The target is a ribbon-helix-helix domain-containing protein from Alphaproteobacteria.

Target sequence: MGGRPRPDGHDRAVSEPQKRSVKIAGHATSVTLEPEFWECLREMAAERGQSVNQMVAEIDCTREANLSSAIRVFVVNELKKKAAG

Starting minibinder sequence: SKATRYAIKVVKLTKKVVRTAARDPSKIPEAANLYPLFLELVRVMKEQTPPETEKDRKFLRDLSKLEKVLENSEKMTAAEMMRELTKIQASLEN

Co-folded model of the target and the binder:
């Protein structure tokens, strides 16, 4: 029996970090980023005709920090390039 | 406008970095590495916005406030930064 009333207000913050699996060199790697960073990454990959996996693999290849941190730096640097025109 | 949506995105990203470091002090070095990059980004956005209309001038004022928060990050608490960033976001969205 499930007739109990539920509170309204399924509004939820969309700001929580999201864990996603990304395939690099044939194996899955977990990456956790805030939704805003995922959105930026997806847009940037689309603009270059790349998949998100391809873009992350390139970042992973050249990174000097942990992968999630390197992705955040990459996103900000790419936004800087976009702002410059 | 496109430029305004872009600036709102930058403010939202900055707020997330501040919030992450506030909740987990081991992330403070990562935040410190990102603040100078956000500052450079804001300065580029200002350079790319000629002050032709009152909307442009308001936008530039909002970007200057964001620049100040980022410049003063070492002197501000996370709560102070979040408060200022939230005001800037509201102004950009208005």
């Amino acid at each position: 029996m499930g007739g109990r009333p539920r509170p309204d207000g399924h509004d939820r913050a969309v700001s929580e970090p999201q864990k996603r699996s990304v395939k690099i060199a044939g194996h899955a790697t977990s990456v956790t980023l805030e939704p805003e960073f995922w959105e930026c990454l997806r847009e940037m990959a689309a603009e270059r005709g790349q998949s998100v996996n391809q873009m992350v693999a390139e970042i992973d290849c050249t990174r000097e920090a942990n992968l999630s941190s390197a992705i955040r730096v990459f996103v900000v640097n790419e936004l800087k390039k976009k702002a410059a025109g | 406008s496109k430029a305004t949506r872009y600036a709102i995105k930058v403010v939202k990203l900055t707020k997330k970095v501040v919030r992450t470091a506030a909740r987990d002090p081991s992330k403070i070095p990562e935040a410190a590495n990102l603040y100078p990059l956000f500052l450079e980004l804001v300065r580029v956005m200002k350079e790319q916005t000629p002050p032709e209309t009152e909307k442009d001038r308001k936008f530039l004022r909002d970007l200057s406030k964001l620049e100040k928060v980022l410049e003063n990050s070492e002197k501000m608490t996370a709560a102070e930064m979040m408060r200022e960033l939230t005001k800037i976001q509201a102004s950009l969205e208005n």

Every structure and every change in binding described here was predicted by computation, and none was measured.

Leu37Val, when placed in the starting binder, shifted predicted binding sharply for the worse. Leu37, on the binder's second helix, had rested against the target's Val73 and Val76, and with valine the model could not place the binder reliably. Valine is also hydrophobic, but it is shorter and branches next to the backbone, so it probably could not reach that surface. The starting design remained the current lead.

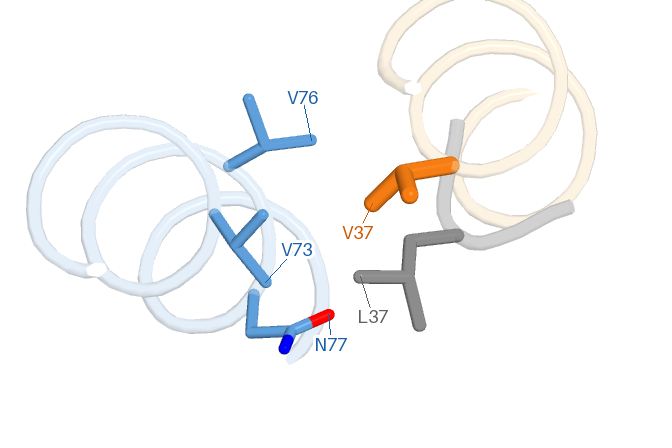
Leu37Val, with the old side chain in gray, the new one in orange, and the target's Val73, Val76 and Asn77 in blue. Only one of the repeated predictions is pictured each time, with dashes for its possible hydrogen bonds; some don't hold up in repeat predictions, and the text doesn't count them.

With Leu13Val in place, the binder was predicted to underperform the current lead. From the first helix, Leu13 had contacted the target's Glu36, Phe37 and Cys40. The variant gave no dependable structure, but a shorter side chain would plausibly cover less of the nonpolar surface offered by Phe37 and Cys40. Leucine stayed.

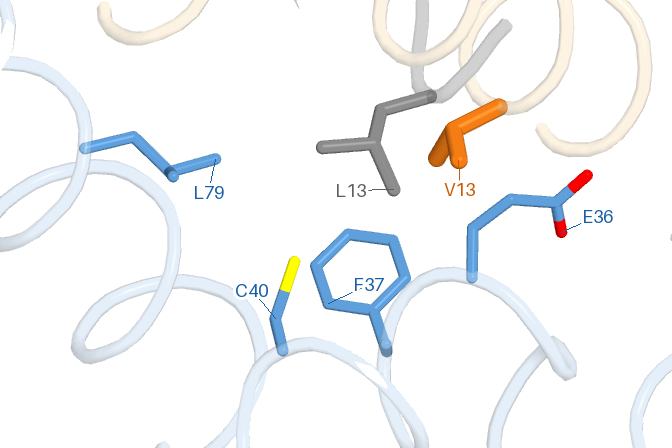
Leu13Val beside the target's Glu36, Phe37, Cys40 and Leu79.

Our model estimated that Leu41Trp diminished binding. Leu41, on the second helix, had lain against the target's Leu79 and Lys80. The binding arrangement became uncertain with tryptophan, whose rigid double ring may have been too bulky for the space between the helices. The substitution was dropped.

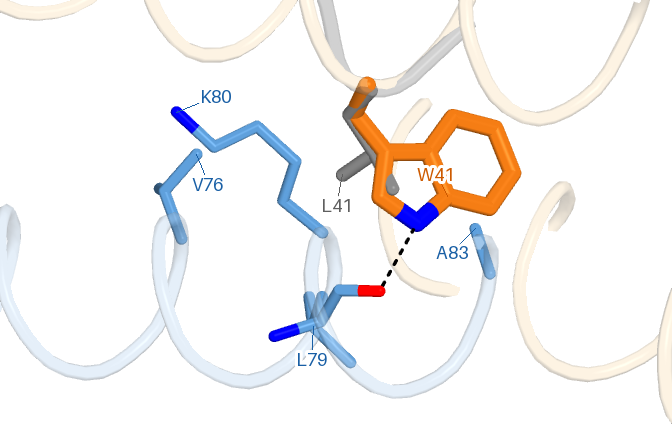
Leu41Trp with the target's Val76, Leu79, Lys80 and Ala83.

Introducing Glu40Arg into the current lead caused a large unfavorable shift in predicted binding. Glu40, also on the second helix, had formed a salt bridge with the target's Lys80. No trustworthy complex emerged for the variant, but arginine would put one positive charge beside another, likely turning attraction into repulsion. Glutamate was retained.

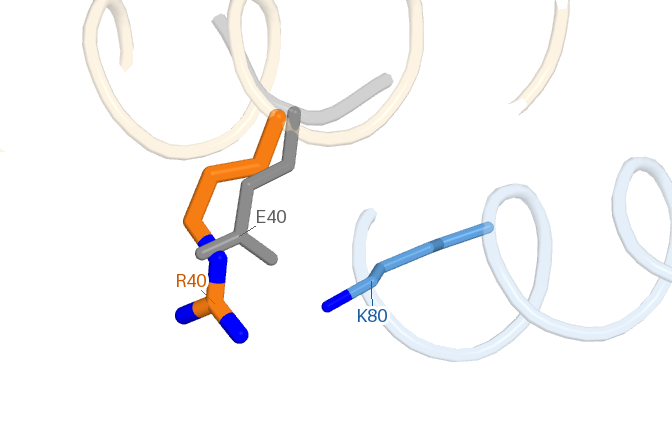
Glu40Arg next to the target's Lys80.

With Tyr6Leu in place, the modelled binder appeared to outbind the current lead by a wide margin. Tyr6, early in the first helix, had touched the target's Leu79, Lys82 and Ala83 and made a hydrogen bond to the backbone of Leu79. Leucine kept the contacts with Leu79 and Ala83 without that bond, while the binder's Val44 gained a contact with the target's Lys80. A smaller, wholly nonpolar side chain may have suited this hydrophobic patch better and let the neighboring helix settle closer. This variant became the current lead.

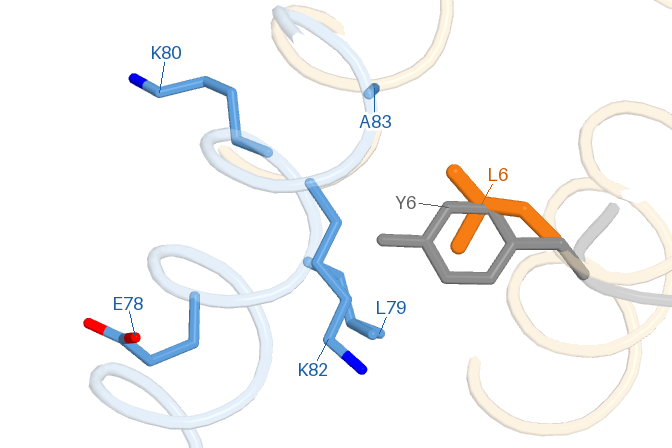
Tyr6Leu among the target's Glu78, Leu79, Lys80, Lys82 and Ala83.

The model estimated that Leu41Val, added on top of Tyr6Leu, boosted binding. Valine met the same target residues as leucine, Leu79 and Lys80. Around it, the binder's Leu6 picked up the target's Lys82 and its Glu40 settled against the target's Lys80, although its Lys9 lost touch with the target's Leu79. Together with the tryptophan result, this suggested a tight spot where less bulk allowed the neighbors to fit better. Val41 was carried forward.

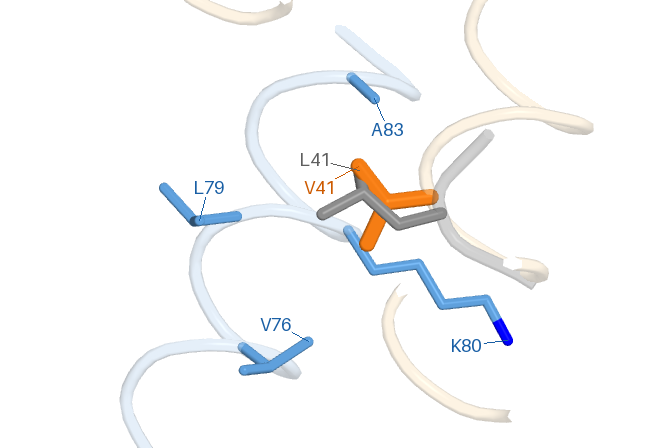
Leu41Val facing the target's Val76, Leu79, Lys80 and Ala83.

Val41Tyr, when placed in the new lead, weakened predicted binding greatly. Valine had nestled against the target's Leu79 and Lys80, whereas the tyrosine variant could not be positioned with any certainty. Both large aromatic residues tried here had now fared poorly, which again pointed to crowding. The current lead kept valine.

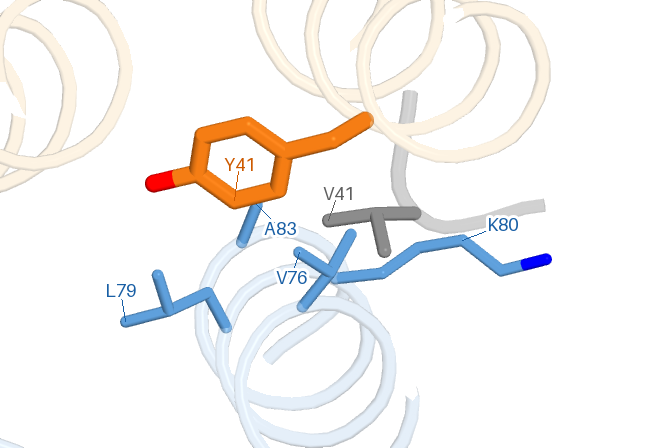
Val41Tyr alongside the target's Val76, Leu79, Lys80 and Ala83.

Carrying Leu37Phe, the binder was predicted to roughly match the current lead. Phenylalanine covered the target's Val73 and Val76, just as leucine had. Position 37 thus seemed to have room for a ring, unlike position 41 only one helical turn away, and the earlier trouble with Leu37Val looked consistent with a lack of reach. With no clear gain, leucine stayed.

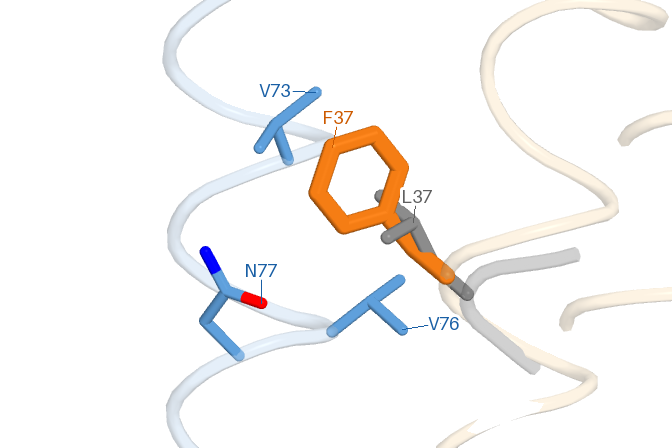
Leu37Phe near the target's Val73, Val76 and Asn77.

By the model's estimate, Asp62Asn made little difference to binding. This position lay on the binder's third helix, and neither residue made lasting contact with the target. Removing a negative charge away from the interface presumably gave the target little to respond to, and the substitution was set aside.

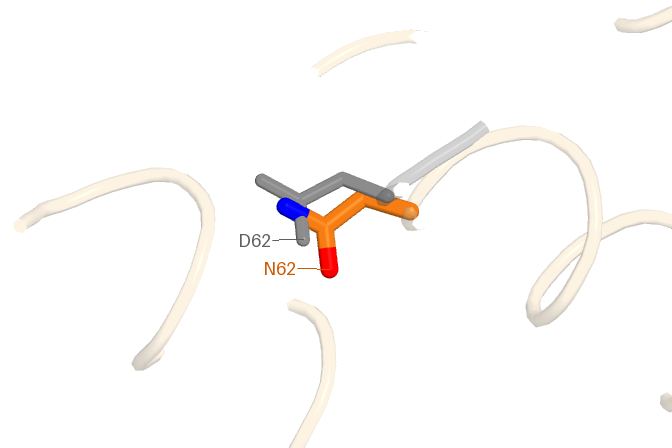
Asp62Asn on the binder, with no target residue close enough to be drawn.

Placing Glu30Ser in the current lead left predicted binding about where it was. Glu30, on the second helix, had leaned on the target's Ser69, hydrogen-bonded to it, and formed a salt bridge with the target's Arg72. Serine only grazed Ser69. The lost contacts alone did not explain the even result, though polar pairings can be worth little overall when water satisfies the same groups. Glu30 remained.

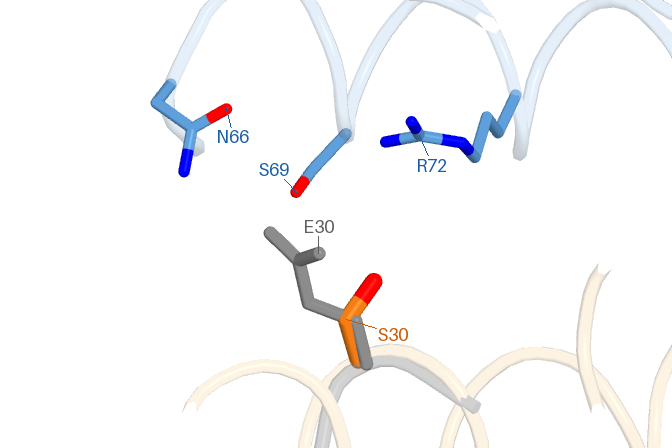
Glu30Ser with the target's Asn66, Ser69 and Arg72.

With Met45Arg in place, the computed binding was on a par with that of the current lead. Methionine, on the second helix, had only brushed the target's Ala83, while arginine lay against it and donated a hydrogen bond to its backbone. The cost of holding a long, charged side chain still may have offset the new interaction. The variant was not adopted.

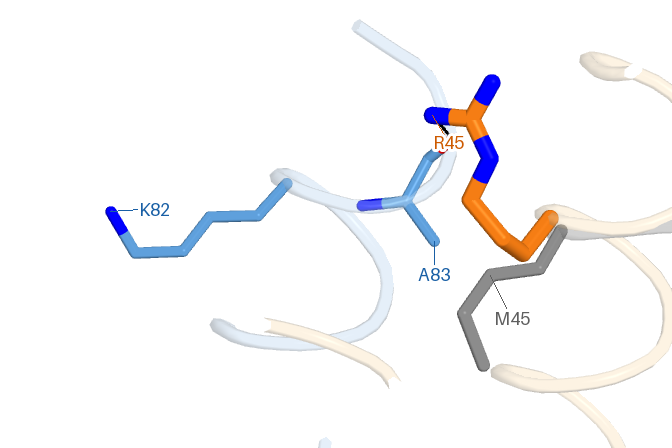
Met45Arg beside the target's Lys82 and Ala83.

Our model estimated that Leu37Met did not appreciably change binding. Methionine reached the target's Val73 and Val76, as leucine and phenylalanine had. Three differently shaped hydrophobic residues had now performed alike, suggesting that sufficient length mattered more here than exact shape. The current lead continued with Leu37.

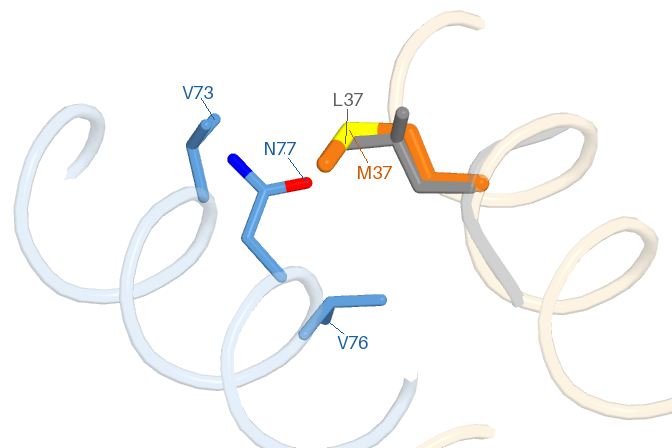
Leu37Met opposite the target's Val73, Val76 and Asn77.

Lys16Ala, when placed in the current lead, shifted predicted binding favorably. Lys16, on the first helix, had contacted the target's Ser15, Glu34 and Glu36, with a hydrogen bond to Ser15 and a salt bridge to Glu36. Alanine kept only the packing against the two glutamates. The binder's Arg19 came into contact with the target's Ser15, while its Lys9 left the target's Cys40 and its Arg23 lost a salt bridge to the target's Glu16.

Those contacts did not readily account for the gain. Alanine favors helix formation and has no charged group to strip of water, which may have outweighed the lost interactions. Ala16 joined Leu6 and Val41 in the current lead.

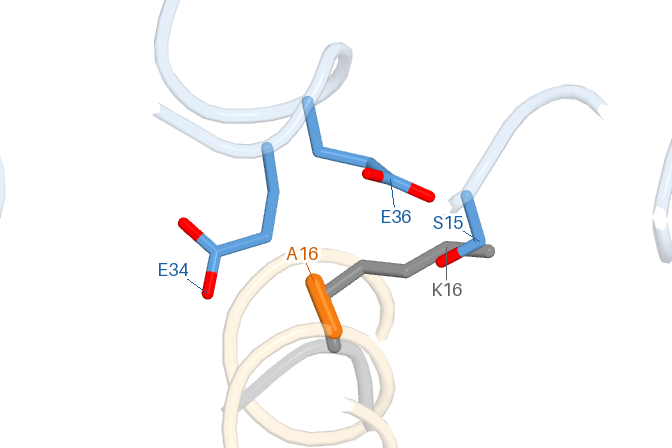
Lys16Ala next to the target's Ser15, Glu34 and Glu36.

With Arg23Tyr, the modelled binder appeared about equal to the current lead. Arg23, on the first helix, by now only skimmed the target's Ser15 and Glu16, and tyrosine found no consistent partner. The binder's Arg19 gained a salt bridge with the target's Glu36. Position 23 seemed too peripheral to matter much, and arginine was kept.

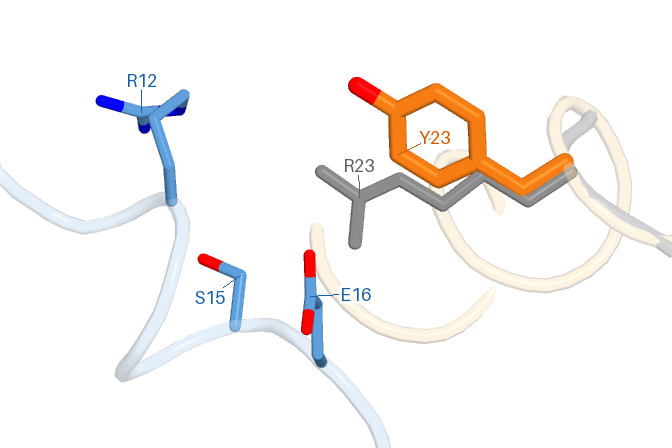
Arg23Tyr with the target's Arg12, Ser15 and Glu16.

The model estimated that Glu40Trp left binding essentially unchanged. Tryptophan still rested against the target's Lys80 but could not form glutamate's salt bridge, and the binder's Val44 lost its own contact with that lysine. A broad ring lying along the lysine side chain may have made up the difference. Seen beside Glu40Arg, this implied that losing the negative charge was tolerable while adding a positive one was costly. Glu40 stayed in the lead.

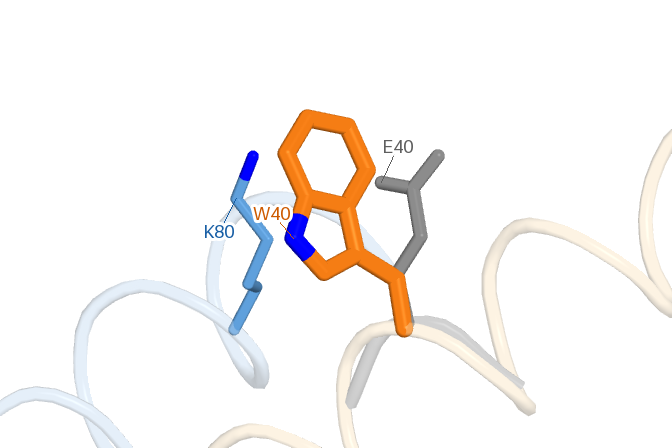
Glu40Trp alongside the target's Lys80.

Leu34Ile, introduced into the current lead, held predicted binding at much the same level. From the second helix, leucine had touched the target's Arg72 and Val73. Isoleucine touched Arg72 and Val76 instead, and the binder's Glu30 stopped packing against Arg72. Trading one valine for another on the same hydrophobic surface was probably an even exchange, and the substitution was not kept.

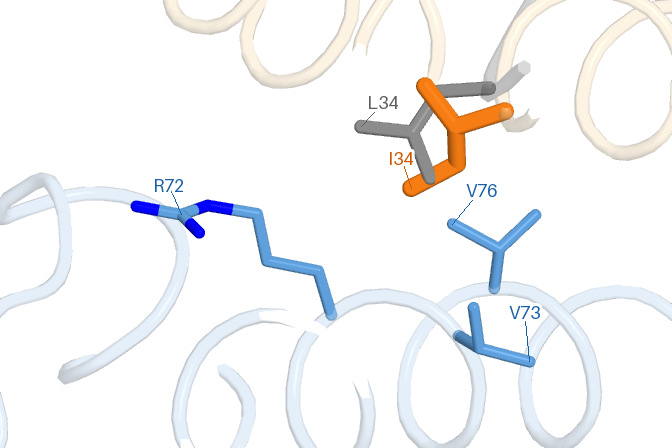
Leu34Ile near the target's Arg72, Val73 and Val76.

The best design overall combined Tyr6Leu, Lys16Ala and Leu41Val. It was predicted to bind far better than the starting binder, and its interface was modelled with confidence.

Final sequence: SKATRLAIKVVKLTKAVVRTAARDPSKIPEAANLYPLFLEVVRVMKEQTPPETEKDRKFLRDLSKLEKVLENSEKMTAAEMMRELTKIQASLEN

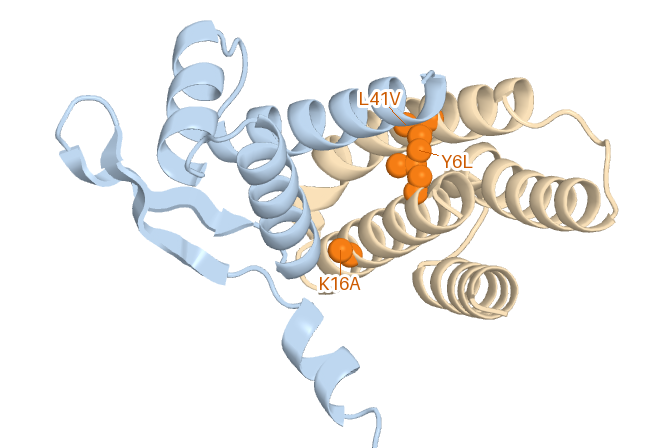
The whole final complex, with the target in pale blue, the binder in pale orange, and the side chains introduced by Tyr6Leu, Lys16Ala and Leu41Val as orange spheres.

Against this target, the predictions favored two binder helices presenting hydrophobic side chains sized to their sites. Binder positions 6, 34, 37, 38, 41 and 44 covered the target helix running from Arg72 to Ala84, while Leu13 and Val17 met the target's Phe37. Leucine was preferred over tyrosine at position 6 and over valine at 13. Position 37 called for the reach of leucine, phenylalanine or methionine, position 41 did best with compact valine, and position 34 accepted leucine or isoleucine.

Polar contacts seemed more negotiable. The predictions preferred alanine to lysine at binder position 16, even beside two target glutamates, and accepted glutamate or serine at 30 and glutamate or tryptophan at 40. The choices they argued against were a short valine at 13 or 37, a large aromatic ring at 41, and a positively charged arginine at 40, facing the target's Lys80.